The target is an HK97 gp10 family phage protein.

Target sequence: MPEFSAAALREVLTRVQRQGITAARAGLIATADAMVKQAKTNASTGRHAWGTPTPATPGTGPAVISGTLRRSIIREAVKRSADGWETKVGLRPDQLPPYNSRTPSSRYGLYLETGLKNGARYPFLEPASRLAGVQAEVNFRTAFAAIDWTAAASAD

Starting binder sequence: PPKLSPEELARQRAEIEESFREFLQGAGNGFPGMRLRPPREIAALFRDIEERAPELESPEAQARARELLERFLELNRRARQ

Co-folded model of the target and the binder:
Amino acid sequence: MPEFSAAALREVLTRVQRQGITAARAGLIATADAMVKQAKTNASTGRHAWGTPTPATPGTGPAVISGTLRRSIIREAVKRSADGWETKVGLRPDQLPPYNSRTPSSRYGLYLETGLKNGARYPFLEPASRLAGVQAEVNFRTAFAAIDWTAAASAD
Amino acid sequence: PPKLSPEELARQRAEIEESFREFLQGAGNGFPGMRLRPPREIAALFRDIEERAPELESPEAQARARELLERFLELNRRARQ
């Protein structure tokens, strides 16, 4: 490690921190956006009888009826938390499908995931969360590798 | 080759599973969703750097800061492999 004055060391640490935060946020966004994309795909795979909201095949993803559920799957902006940086992938809480004025998409999506009244389940988020778990390390590693750390760690 | 240890990877996957369980329970106020965070080792390293950068008054503080920088550069070298 090159020998730095206290002022130079402070500058290098600040620059390394700034670049590292940028890479960590990029890895987080890549992971969350991949989850959103996969969840939207999963929410589009089912079929239903004409004029019904019920997906046809339990155990597959929910059927597309109006697209409200699919459009409600979002990532929120990355923000600072007590433990560092975080984001969320989930369902907009106030989106209502056109055929149901009382059940927001967040609640409807939860029922699809855990079970409707007839016991049928149509998971779309759980498979996407497993993808997020598999891809997270690679996404963060890729984001960190994209930075020129020799330049970032230089005092010059 | 993986850049985090098997234990670190398992911990990260467990955190993701826990966030999903919290979502299924409807536990969150406001935006219901699965929380995602950077791996713990990366978050901890940057927190340590953030805390050390403004206080480099003593040789001990400077030595610890150099150690943190070396750990960060080593993590980056492993990520590039």

Nothing here is measured in a lab: the structures and the effect of every mutation are computed predictions.

Q: The binder's Glu50 forms a salt bridge with target Arg80 and touches Gln17, while its Pro54 grazes target Arg10. Would skipping E50Q with P54W mean missing a better binder?

A: No, predicted binding is about the same, so the parent sequence stays. Gln50 keeps the Gln17 contact but loses the salt bridge, and Trp54 finds no lasting partner. That charge pair seems dispensable here.

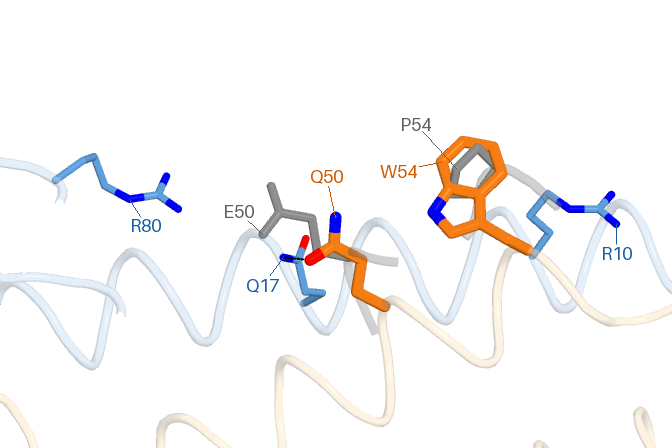
E50Q and P54W near target Arg10, Gln17 and Arg80, with old side chains in gray, new ones in orange and target residues in blue. Here and below, any dashes link polar atoms that lie close in one sampled model; the text follows the consensus of the predictions, so the two can differ.

Q: Lys3, in the binder's opening loop, rests against target Arg141. Which way does K3F move predicted binding, if at all?

A: Sharply upward, and K3F enters the parent sequence. Phe3 nestles against target Glu137, Phe140, Arg141 and Phe144. The likely reason is that a ring can bury itself against the two target phenylalanines, whereas lysine puts a positive charge beside an arginine.

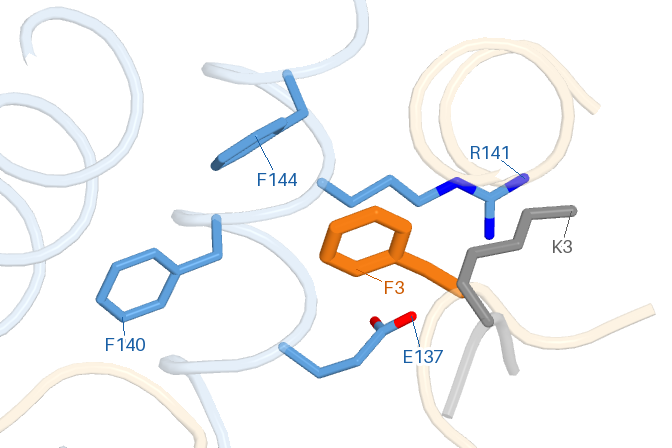
K3F with target Glu137, Phe140, Arg141 and Phe144.

Q: The binder's Pro1 has no stable partner, and its loop residue Asn29 only brushes target Lys88. Would P1E with N29E tighten or loosen the binder's hold on the target?

A: Neither, by prediction, and the parent sequence is unchanged. Glu1 remains free, while Glu29 makes a backbone hydrogen bond with Lys88. Neither new charge forms a salt bridge with the target, which may be why so little changes.

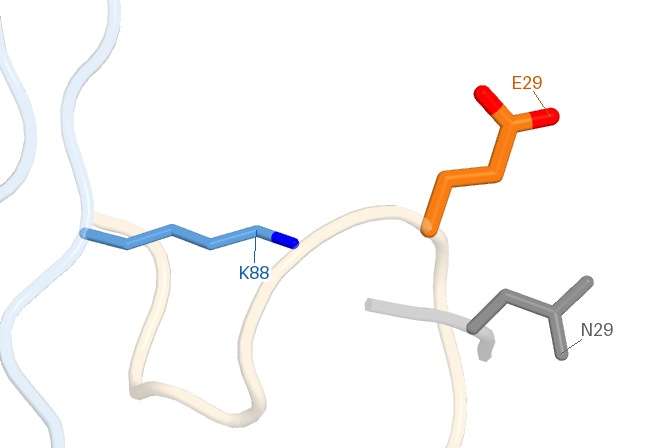
N29E beside target Lys88.

Q: The binder's Leu4 touches target Glu137, and Ile42, in its second helix, meets target Phe140 and Phe144. Would leaving out L4F with I42M cost us a better binder?

A: No, predicted binding declines, so both are left out. Phe4 adds a contact with Phe140 and Met42 keeps the same partners, but binder Leu73 and Ala79 lose touch with target Trp149 and Arg141, respectively. The new side chains may crowd a patch that binder Phe3 already occupies.

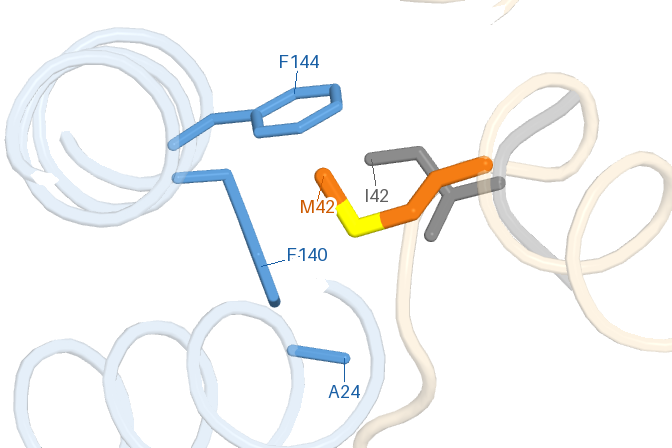
I42M with target Ala24, Phe140 and Phe144.

Q: In the binder's third helix, Gln62 lies against target Leu9, and Leu73 against target Met1 and Trp149. In which direction, if any, do Q62M and L73R shift binding?

A: Upward in the prediction, and both join the parent sequence. Met62 covers target Ala6 as well as Leu9, while Arg73 keeps only Trp149. Methionine plausibly suits this nonpolar stretch of helix better than glutamine, though the credit cannot be divided between the mutations.

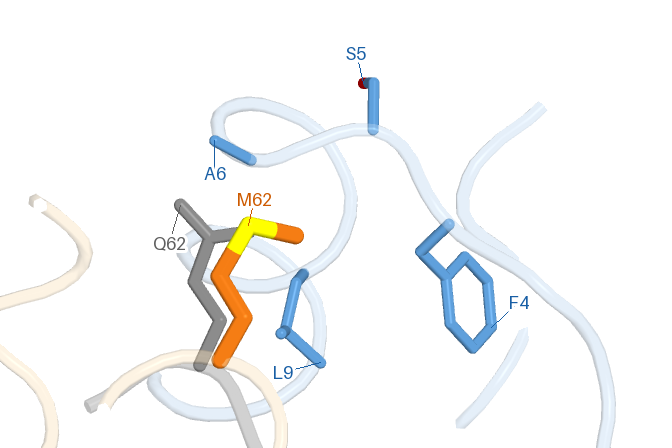
Q62M with target Phe4, Ser5, Ala6 and Leu9.

Q: The binder's Phe3 sits among target Glu137, Phe140, Arg141 and Phe144. Would F3E strengthen or weaken binding?

A: It greatly weakens predicted binding, so Phe3 stays. Glu3 holds on to nothing, and binder Leu4 and Leu9 move from target Glu137 toward Arg130. Losing the ring's packing and bringing a negative charge near Glu137 probably combine to dislodge this end of the binder.

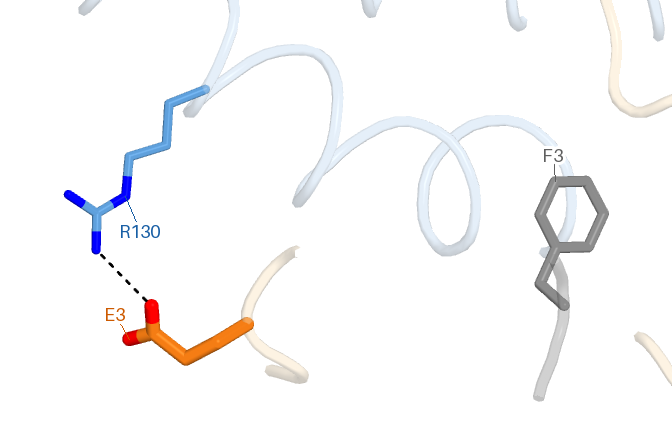
F3E, with the old binder overlaid on the new pose and target Arg130 drawn.

Q: In the binder's first helix, Phe20 contacts target Glu113, Leu125, Glu126 and Ser129, and Leu24 contacts target Glu113 and Thr114. Would passing over F20A with L24P mean missing an improvement?

A: No, modelled binding falls, and the parent sequence stands. Ala20 no longer reaches the target reliably, and Pro24 retains only Thr114. Alanine removes a broad packing surface and proline tends to disturb helices, so either could be responsible.

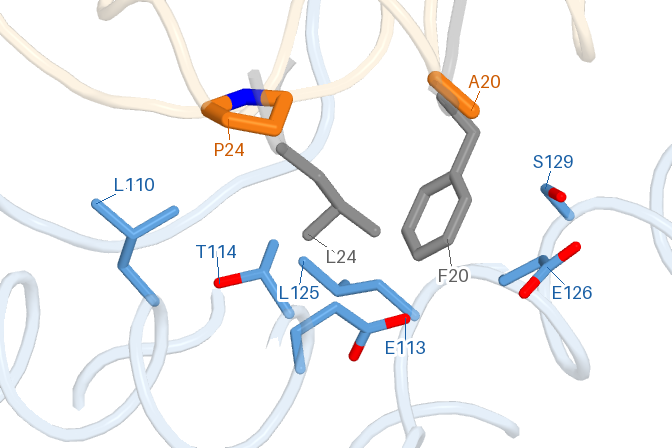
F20A and L24P with target Glu113, Thr114, Leu125, Glu126 and Ser129.

Q: Binder Phe3 and Leu4 both touch target Glu137, with the ring also reaching Phe140, Arg141 and Phe144. Which way does binding go with F3Y and L4M?

A: Downward, as computed, so neither is kept. Tyr3 gains a backbone hydrogen bond with Glu137 but loses Phe144, while Met4 touches Glu137 as leucine does. The added hydroxyl may fit poorly in this aromatic patch, although an effect of Met4 cannot be excluded.

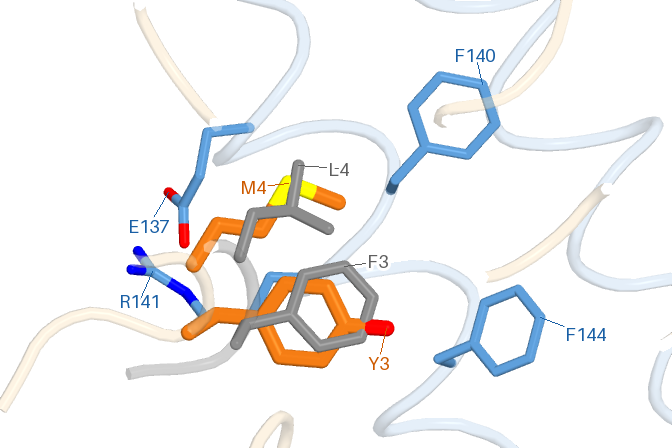
F3Y and L4M with target Glu137, Phe140, Arg141 and Phe144.

Q: Leu56, in the loop between the binder's second and third helices, leans on target Leu9 and Arg10. Would L56W make a better or a worse binder?

A: A worse one in the prediction, so leucine remains. Trp56 keeps Arg10 but trades target Leu9 for Leu13, which binder Ala53 stops touching. The large ring appears to displace existing packing.

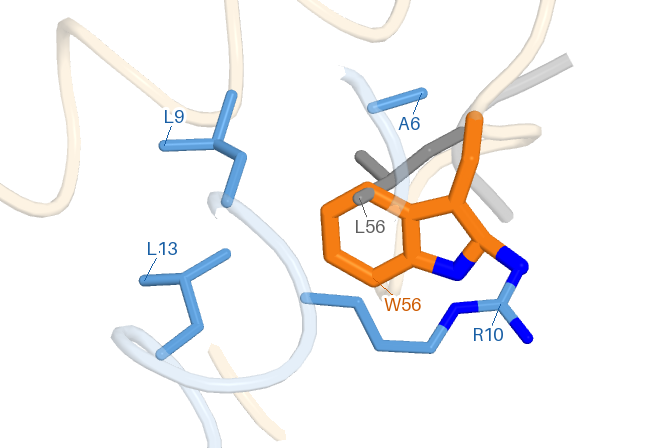
L56W with target Ala6, Leu9, Arg10 and Leu13.

Q: Leu36, on the binder's strand, touches target Ala32 and Thr87 and pairs with the latter's backbone. Binder Leu75 rests on target Phe144. Would dropping L36F with L75E forfeit a better binder?

A: No, predicted binding falls steeply, and the pair is dropped. Phe36 keeps the backbone bond and touches target Thr31, Ala32, Met35, Val89 and Ala132, while Glu75 scarcely reaches Phe144. More contacts need not mean a better fit: the ring may be too bulky, the charge may be unwelcome beside Phe144, or both.

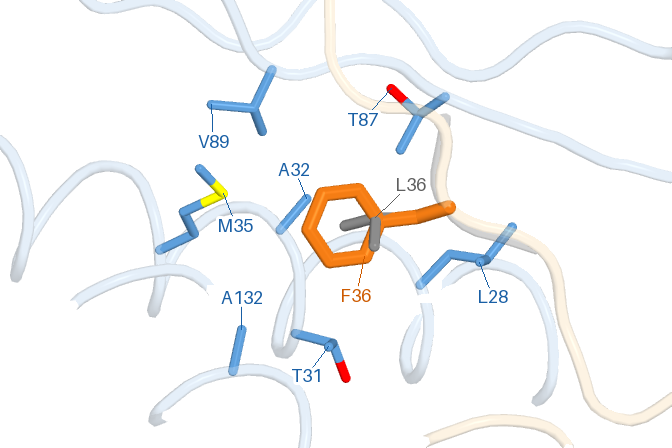
L36F with target Thr31, Ala32, Met35, Thr87, Val89 and Ala132.

Q: Ile16, in the binder's first helix, touches target Ser129, and Phe46, in its second, meets target Gln17, Gly20 and Phe144. What direction does binding take with I16F and F46L?

A: Predicted binding rises, and both mutations pass into the parent sequence. Phe16 lies across target Thr31, Ala132 and Gly133, whose small size plausibly leaves room for a ring. Leu46 keeps only Gly20, while binder Phe72 picks up target Phe144. Either mutation could be driving the gain.

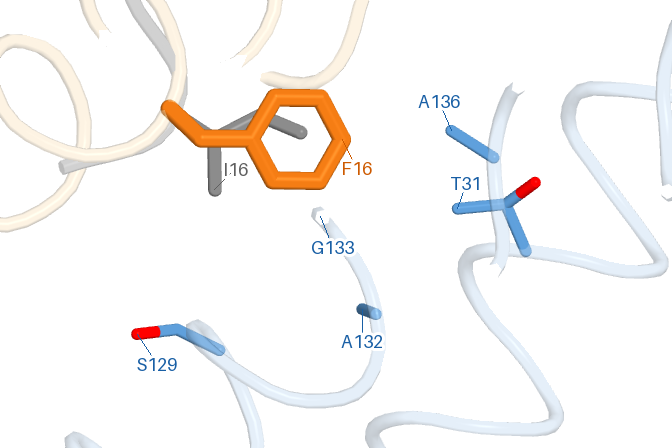
I16F with target Thr31, Ser129, Ala132 and Gly133.

Q: Binder Leu4 sits against target Glu137, and binder Phe20 spans target Glu113, Leu125, Glu126 and Ser129. If we set aside L4I with F20V, do we miss a better binder?

A: No, expected binding declines, and the parent sequence holds. Ile4 meets target Ala136 and Phe140 and makes a backbone hydrogen bond with Glu137, while Val20 shifts to target Leu110 and Thr114. Binder Phe3 also loses target Phe144. Valine may be too short to replace the ring, though the rearranged loop could matter too.

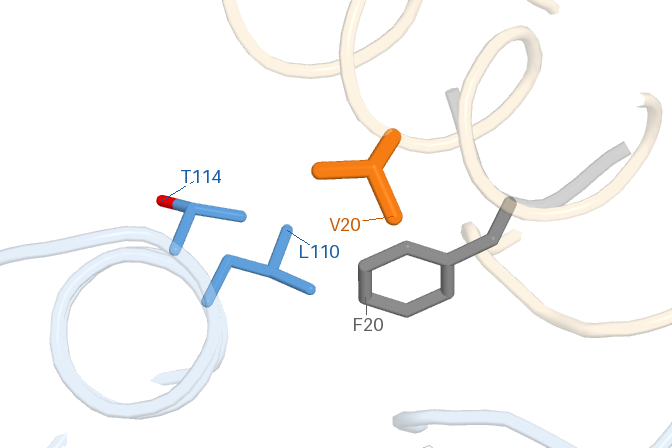
F20V, with the old binder overlaid on the new pose and target Leu110 and Thr114 drawn.

Q: Binder Leu36 now fits against target Thr31, Ala32 and Val89, its backbone still bonded to Thr87. Would L36S help or hurt binding?

A: It hurts predicted binding and is not kept. Ser36 preserves the backbone bond but loses the side-chain packing. Because this mutation comes alone, it suggests that strand pairing needs the support of a nonpolar side chain here.

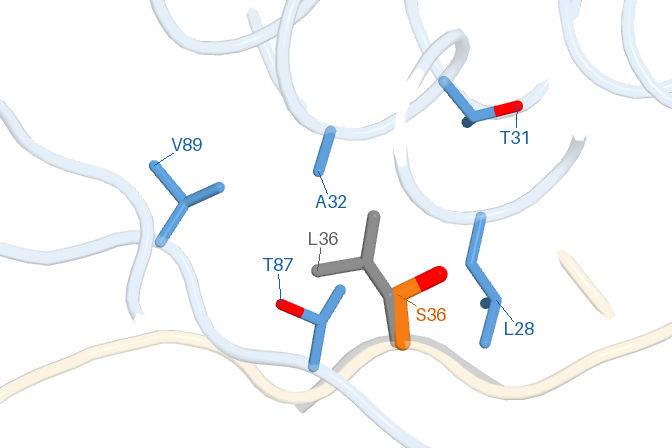
L36S with target Thr31, Ala32, Thr87 and Val89.

Q: Ala79, near the end of the binder's third helix, touches target Arg141, Phe144 and Ala145. Does A79S send binding up or down?

A: There is no clear predicted shift, so alanine stays. Ser79 keeps those partners and adds a hydrogen bond to the backbone of Ala145. That bond may only repay the cost of taking the hydroxyl out of water.

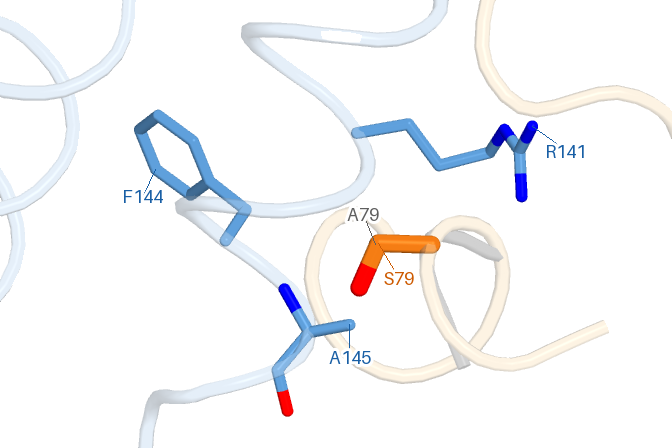
A79S with target Arg141, Phe144 and Ala145.

Q: The binder's loop residue Phe31 covers target Ile74, Glu76, Lys88, Val89 and Gly90, and its Leu46 touches target Gly20. Would F31T with L46F give a stronger or a weaker binder?

A: A weaker one, by prediction, and neither mutation is adopted. Thr31 hydrogen-bonds to Glu76 and keeps a backbone bond with Lys88, but its packing shrinks to Glu76 alone. Phe46 regains target Phe144 as binder Phe72 loses it. Uncovering the target's strands is a likely cost, though restoring Phe46 may contribute.

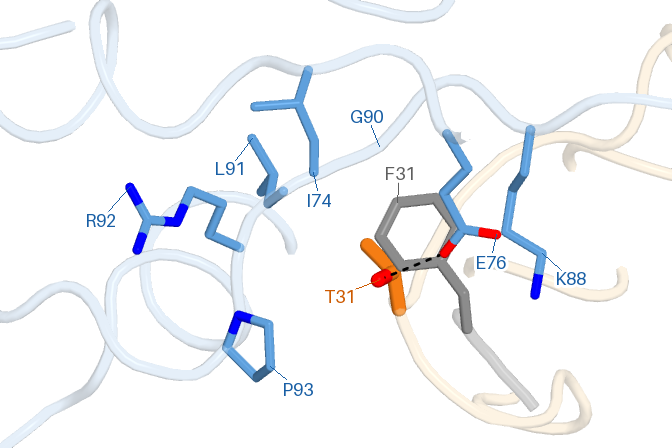
F31T with target Ile74, Glu76, Lys88 and Gly90.

Q: Binder Phe20 lies on target Glu113, Leu125, Glu126 and Ser129, and binder Leu36 on target Thr31, Ala32 and Val89. Would omitting F20L with L36A mean overlooking a better binder?

A: No, computed binding weakens, so both are omitted. Leu20 reaches only Glu126, and Ala36 keeps just its backbone bond with target Thr87. Both remain nonpolar, but they are probably too small to fill their sites.

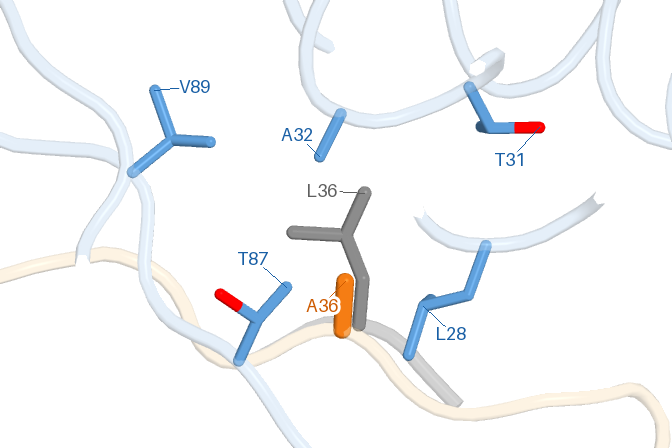
L36A with target Thr31, Ala32, Thr87 and Val89.

The best design overall carries K3F, I16F, F46L, Q62M and L73R. It is predicted to bind far better than the start, with a confidently modelled interface.

Final sequence: PPFLSPEELARQRAEFEESFREFLQGAGNGFPGMRLRPPREIAALLRDIEERAPELESPEAMARARELLERFRELNRRARQ

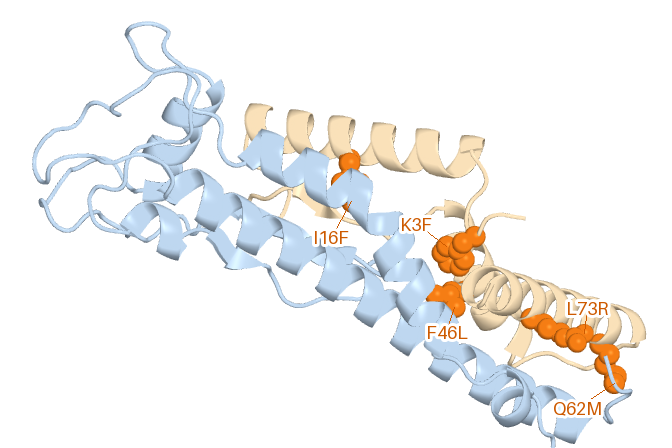
The final complex, with the target in pale blue, the binder in pale orange and side chains that differ from the start as orange spheres.

So what does this target want from a binder? The predictions favor nonpolar side chains sized to each site. The clearest case is phenylalanine at binder position 3, against target Phe140 and Phe144. They also favor phenylalanine at position 16 over target Ala132 and Gly133, at 20 beside target Leu125, and at 31 across the target's strands, although that evidence comes from paired mutations. The same caution applies to binder Leu46, Met62 and Arg73.

Leucine is the preferred size among those tried at binder positions 36 and 56. At 36 it adds packing to the backbone pairing with target Thr87, and designs with smaller or larger residues there are all predicted to fare worse. At 56, tryptophan appears too bulky.

The predictions argue against a charge at position 3, against shrinking the rings at 20 and 31, and, less certainly, against proline at 24, glutamate at 75 or replacing leucine at 4. Polar contacts gained or lost at binder positions 29, 50 and 79 make little difference to modelled binding, which seems to rest mainly on well-fitted packing.